Substitutions in an antibody Fv directed at Tn3 resolvase

The target was the bacterial transposon Tn3 resolvase: MRLFGYARVSTSQQSLDLQVRALKDAGVKANRIFTDKASGSSTDREGLDLLRMKVEEGDVILVKKLDRLGRDTADMIQLIKEFDAQGVAVRFIDDGISTDGDMGQMVVTALLQS

The starting Fv, numbered sequentially along each chain, was: VH: QVQLQESGPGLVKPSETLSLTCTVSGFIDSSHPWHWVRQAPGKGLEWLGVILYTGRAFYNTPFTSRLTISVDTSKNQFSLKLSSVTAADTAVYYCARGHSNTLDHWGQGTLVTVSS VL: EIVLTQSPDFQSVTPKEKVTITCRASQSVDDDLHWYQQKPDQSPKLLIKHADELASGIPSRFSGSGSGTDFTLTINSLEAEDAATYYCQQDYGSLWTFGQGTKLEIK

All structures and effects described here were predicted by computation, and none was measured.

VH S100D replaced a CDR-H3 serine that rested against target E56. For this variant, predicted binding improved, and it became the template. The aspartate kept that contact and formed a hydrogen bond to the backbone of target E57, while VL H50 settled against E56. These gains may have outweighed the cost of placing a negative charge near the target's glutamates.

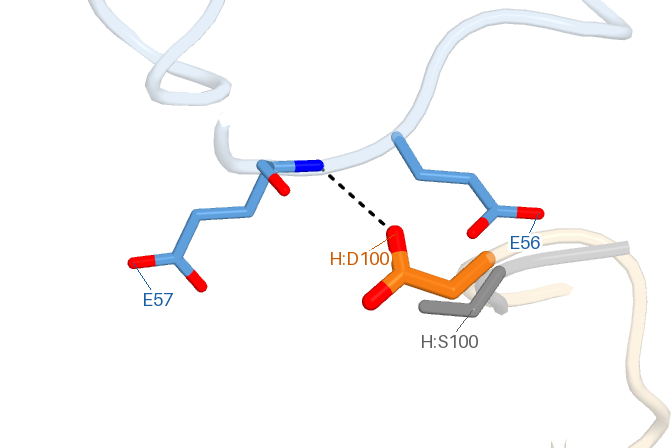
VH S100D beside target E56 and E57, with the old side chain in gray, the new one in orange and target residues in blue. Here and below, any dashes link polar atoms that lie close in one sampled model; only those that persist from model to model count as bonds in the text.

VH N101S shortened the adjacent asparagine, which hydrogen-bonded to the backbone of target K54 and to target E56. The variant was predicted to lower affinity sharply and was discarded. It could not be placed reliably on the target, possibly because a serine hydroxyl cannot bridge the same partners as an amide.

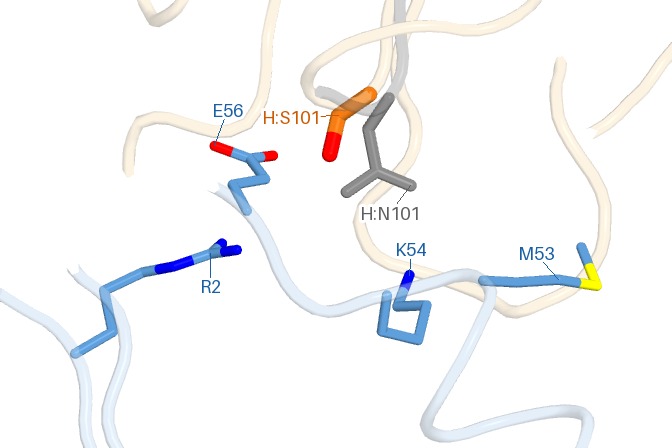
VH N101S laid onto the template's pose, with target R2, M53, K54 and E56.

VH S31G removed a CDR-H1 side chain that had no consistent contact with the target. The substitution made the Fv a weaker binder in the prediction. Glycine made no stable contact either, but VH S30 and Y53 lost their contacts with target E82, and VH F58 came away from target M53. Added loop flexibility may explain these indirect losses.

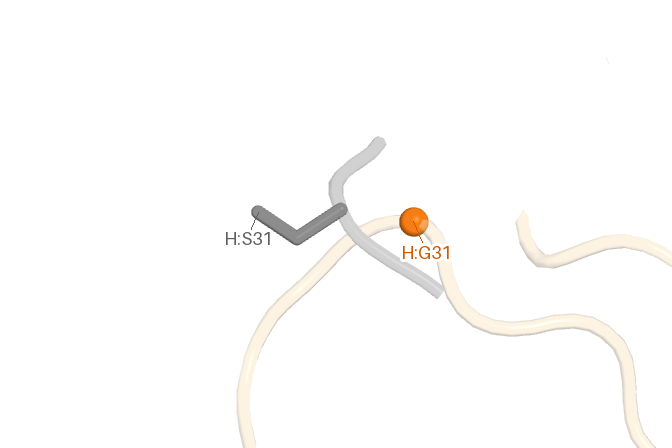
VH S31G, with no target residue near enough to be drawn.

VH G98M added a long hydrophobic side chain at a CDR-H3 position that did not steadily engage the target. Against the template, its modelled binding was inferior. The methionine and VH P33 packed against target M53, and VH R56 gained a salt bridge to target E46. However, the contacts with target E82 and the hydrogen bond from VL H50 to target E56 disappeared, suggesting that the extra bulk disturbed neighbouring loops.

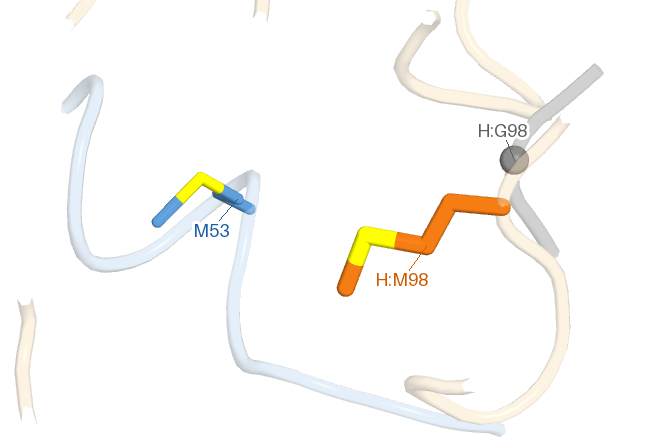
VH G98M beside target M53.

VH N101G removed the amide that linked the target's K54 backbone and E56. Once it was introduced, the predicted interaction weakened greatly. No dependable binding geometry emerged, consistent with the loss of these hydrogen bonds and perhaps a looser CDR-H3.

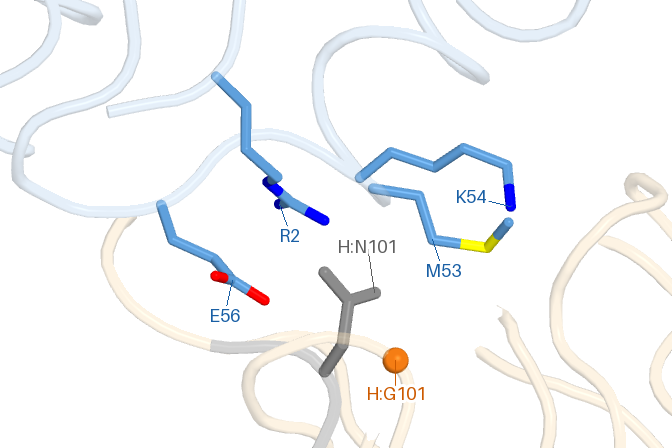
VH N101G with target R2, M53, K54 and E56.

VH N101T put a branched, hydroxyl-bearing residue in place of the same asparagine at target K54 and E56. Its effect was a large reduction in computed binding. The placement of the Fv was again uncertain, suggesting that polarity was insufficient without the reach and shape of asparagine.

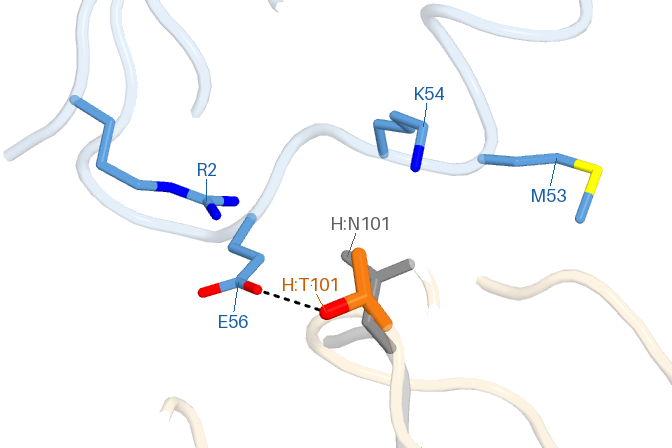
VH N101T with target R2, M53, K54 and E56.

VH N101D exchanged the amide bonded to target K54 and E56 for a carboxylate of similar shape. Binding was predicted to deteriorate severely, and no reliable complex was obtained. Aspartate lacks the amide's hydrogen-bond donor and would probably repel E56.

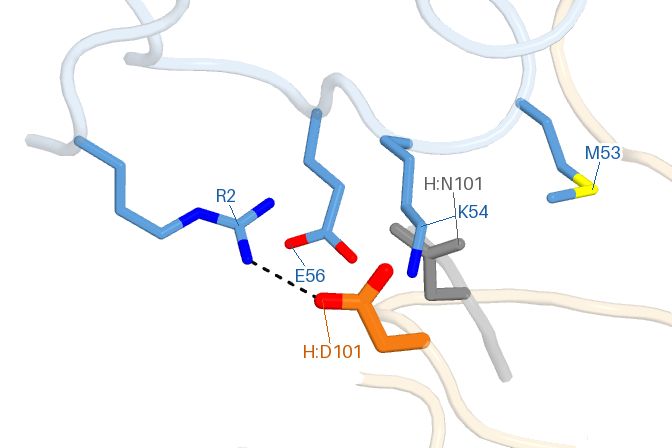
VH N101D with target R2, M53, K54 and E56.

VL D32S neutralized a CDR-L1 aspartate that formed a salt bridge with target R2. The variant was predicted to roughly preserve affinity and was not adopted. Serine made no lasting contact, so the salt bridge appeared to contribute little, as is common when water competes for charged groups.

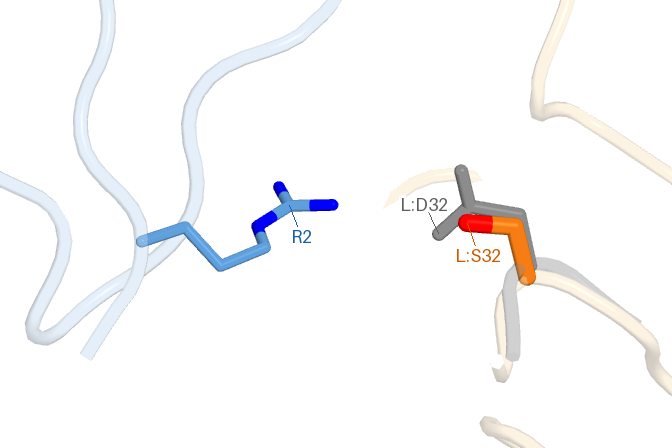
VL D32S beside target R2.

VL H50K replaced a CDR-L2 histidine that lay against target E56 and hydrogen-bonded to it. The substitution lowered the expected binding strength. Lysine formed a salt bridge with E56 but also approached the positively charged target R2. That repulsion, together with the lost ring packing, may have outweighed the new ion pair.

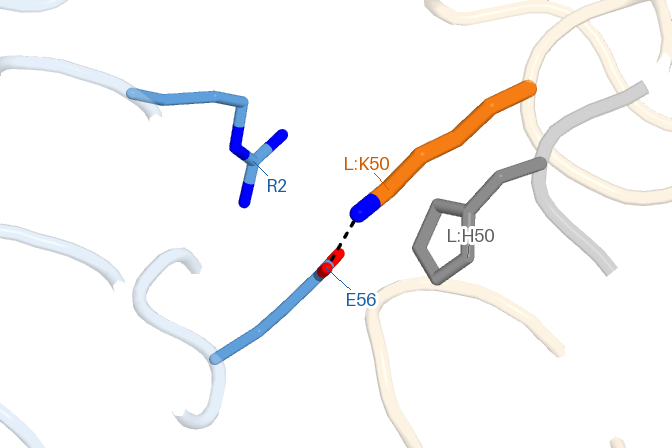
VL H50K with target R2 and E56.

VL Y92D altered a CDR-L3 tyrosine that hydrogen-bonded to target N31 and, through its own backbone, to target K54. Its predicted binding was far inferior to that of the template. The complex was too uncertain for contacts to be assigned. Loss of the large aromatic side chain and an added charge next to VL D91 were both plausible causes.

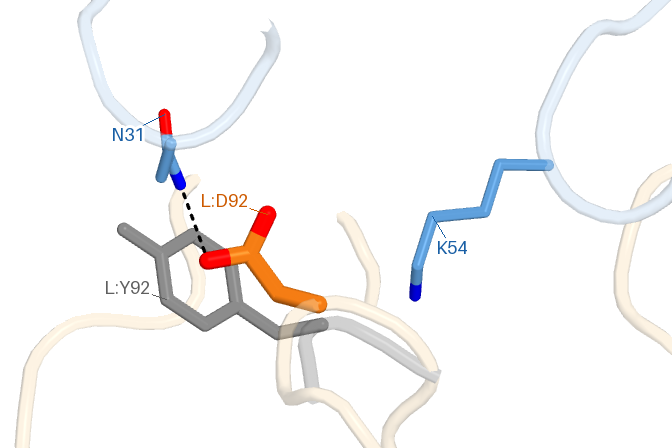
VL Y92D with target N31 and K54.

VH R56T shortened a CDR-H2 arginine that lay along target E46 and D49, formed a salt bridge with D49 and hydrogen-bonded to the backbone of target T43. With this substitution, the modelled interaction strengthened, and the variant became the template. Both the new threonine and VH T54 now packed against D49 and hydrogen-bonded to it, although VL Y92 lost its backbone bond to target K54. Short hydroxyl side chains apparently fitted this part of the target helix better than a long, flexible cation.

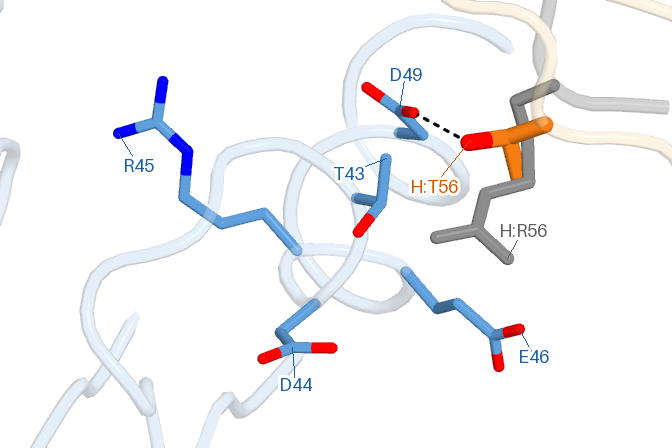
VH R56T with target T43, D44, R45, E46 and D49.

VH N101D was retested on the new template, where the asparagine still bonded to the target's K54 backbone and E56. The result was again a steep fall in predicted binding. The Fv had no well-defined position, suggesting that the altered CDR-H2 could not compensate for the missing amide.

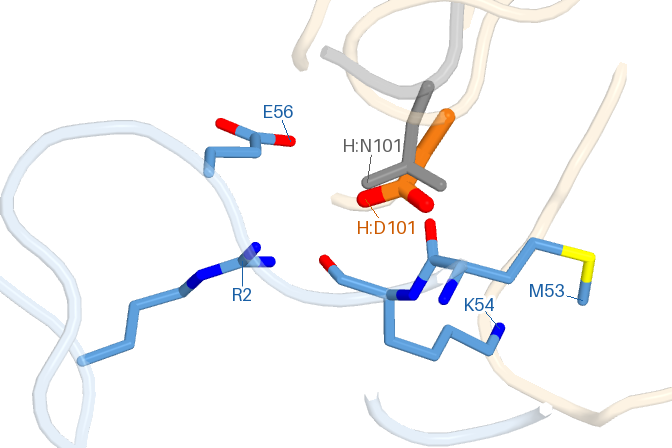
VH N101D in the VH T56 background, with target R2, M53, K54 and E56.

VH F58V reduced a CDR-H2 phenylalanine that packed against target L50 and M53. Binding was predicted to improve, and the substitution was carried forward. Valine only grazed these residues and no new interaction appeared, so the contacts did not explain the gain.

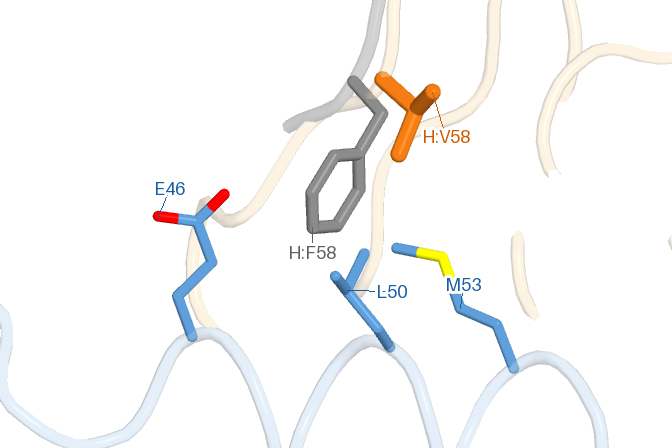
VH F58V with target E46, L50 and M53.

VH L52N put a polar amide in place of a CDR-H2 leucine seated on target D49, R52 and M53. The variant was classed as strongly affinity-lowering in the prediction. Asparagine retained only the M53 contact, the Fv shifted, and VH T54 and T56 lost their hydrogen bonds to D49. New contacts, including a hydrogen bond from VH S30 to the backbone of target A85, did not compensate. The leucine's nonpolar bulk probably held the loop in register on the helix.

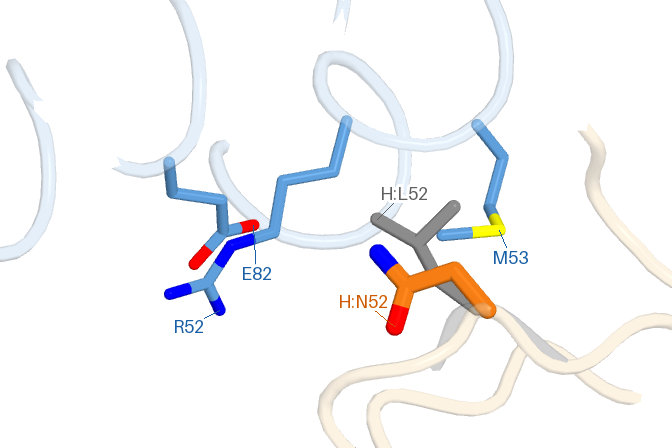
VH L52N with target R52, M53 and E82, the template laid onto the variant's pose.

VH D100S restored the original serine in place of the aspartate, which touched target E56 despite their like charges. This left predicted binding about the same, and the template kept aspartate. Serine also rested on E56, and the backbone of VH S30 gained a hydrogen bond to target Q86. The aspartate's earlier bond to target E57 was already absent in this template, which may explain why its advantage had faded.

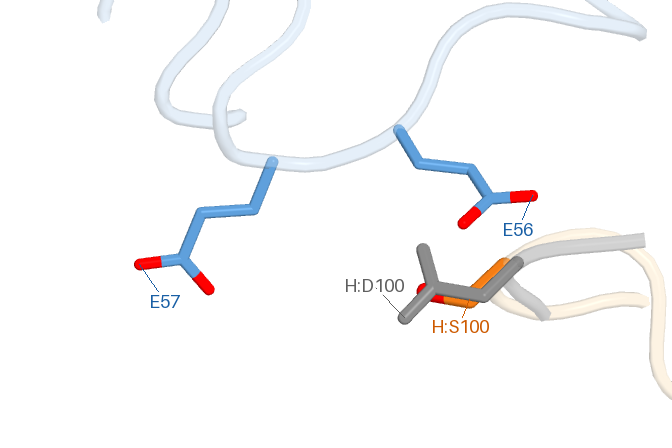
VH D100S beside target E56 and E57.

VH T54S removed a methyl group from a CDR-H2 threonine that packed against target D49 and hydrogen-bonded to it. Compared with the template, its computed binding was poorer. Serine kept the hydrogen bond but not the packing, and VH L52 lost contact with target R52, although VH P33 and T56 gained contacts nearby. The methyl group probably helped the loop fit closely around D49.

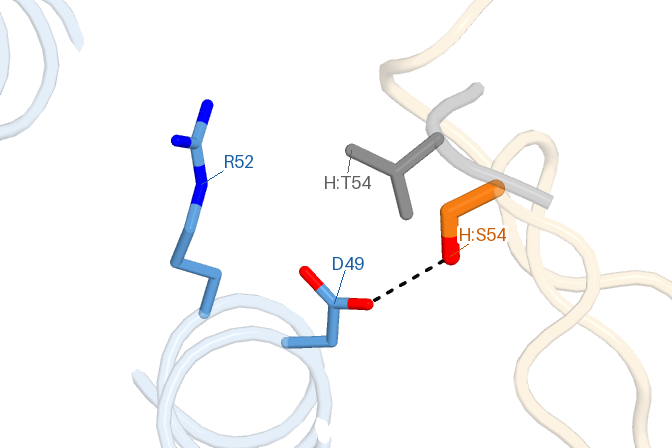
VH T54S with target D49 and R52.

VH N101D was next made in the template carrying VH V58, where the asparagine retained its bonds to the target's K54 backbone and E56. The predicted interaction weakened greatly. This time contacts could be assigned: aspartate formed a salt bridge with target R2 and touched K54, but lost the hydrogen bonds and sat near the like charge of E56. VL D30 also lost its salt bridge to target R32, and VL H50 its packing on E56. This supported a need for a neutral hydrogen-bond donor at VH 101.

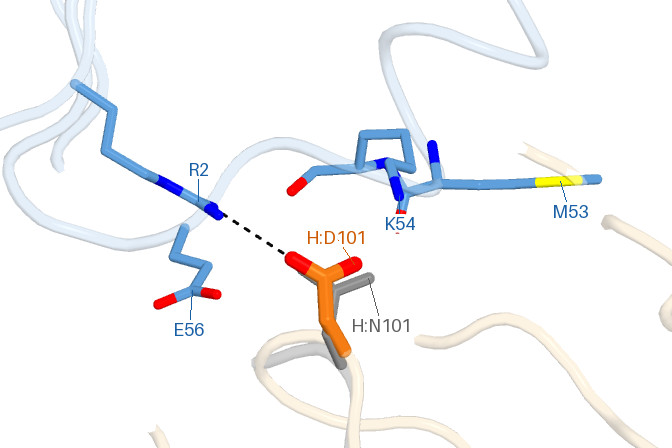
VH N101D in the VH V58 background, with target R2, M53, K54 and E56.

VH V50A trimmed a CDR-H2 valine that pressed against target M53. Its effect was to reduce modelled binding. Alanine scarcely reached M53, and the lost hydrophobic packing apparently outweighed new contacts from VH P33 to M53 and from VH Y53 to target R52.

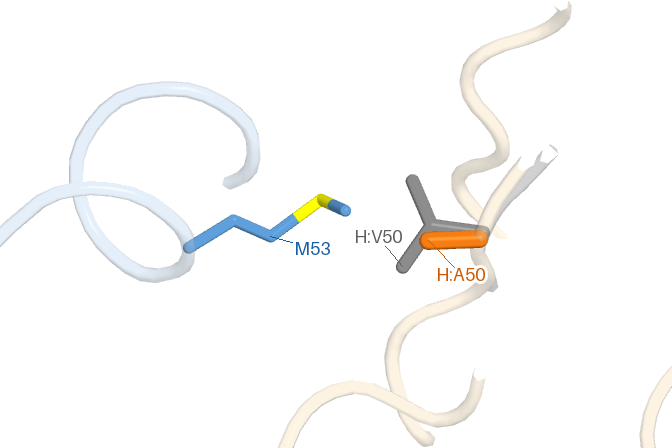
VH V50A beside target M53.

The best design carried VH S100D, R56T and F58V, had a confidently modelled interface and was predicted to bind far better than the starting Fv: VH: QVQLQESGPGLVKPSETLSLTCTVSGFIDSSHPWHWVRQAPGKGLEWLGVILYTGTAVYNTPFTSRLTISVDTSKNQFSLKLSSVTAADTAVYYCARGHDNTLDHWGQGTLVTVSS VL: EIVLTQSPDFQSVTPKEKVTITCRASQSVDDDLHWYQQKPDQSPKLLIKHADELASGIPSRFSGSGSGTDFTLTINSLEAEDAATYYCQQDYGSLWTFGQGTKLEIK

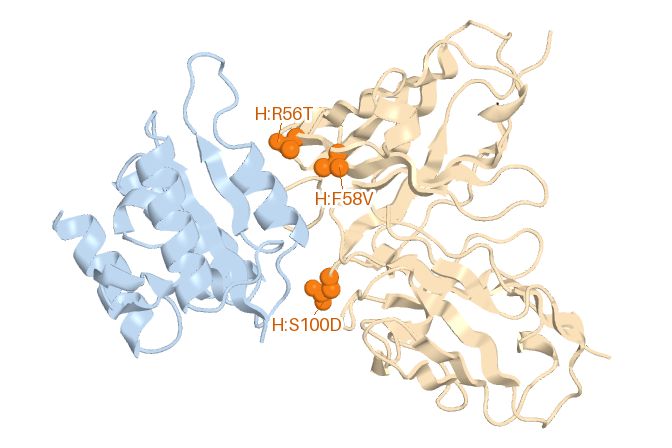
The final complex, with the target in pale blue, the Fv in pale orange and the side chains of VH D100, T56 and V58 as orange spheres.

Overall, the predictions favored an interface built around target D49, M53, K54 and E56. In CDR-H2, they preferred aliphatic side chains at VH 50 and 52 against M53, threonines at VH 54 and 56 against D49, and valine over phenylalanine at VH 58. In CDR-H3, they strongly preferred asparagine at VH 101, linking the K54 backbone and E56. Histidine at VL 50 and tyrosine at VL 92 supplied favored contacts with target E56 and N31, respectively, while VL D91, which was never varied, paired with K54. Aspartate at VH 100 helped only in the starting background, and the charge at VL 32 appeared dispensable.

The predictions disfavored replacing VH N101, making VH L52 polar, trimming VH V50 or T54, adding bulk at VH 98, and introducing glycine at VH 31, lysine at VL 50 or aspartate at VL 92. Close packing and well-placed neutral hydrogen bonds generally served predicted binding better than additional salt bridges.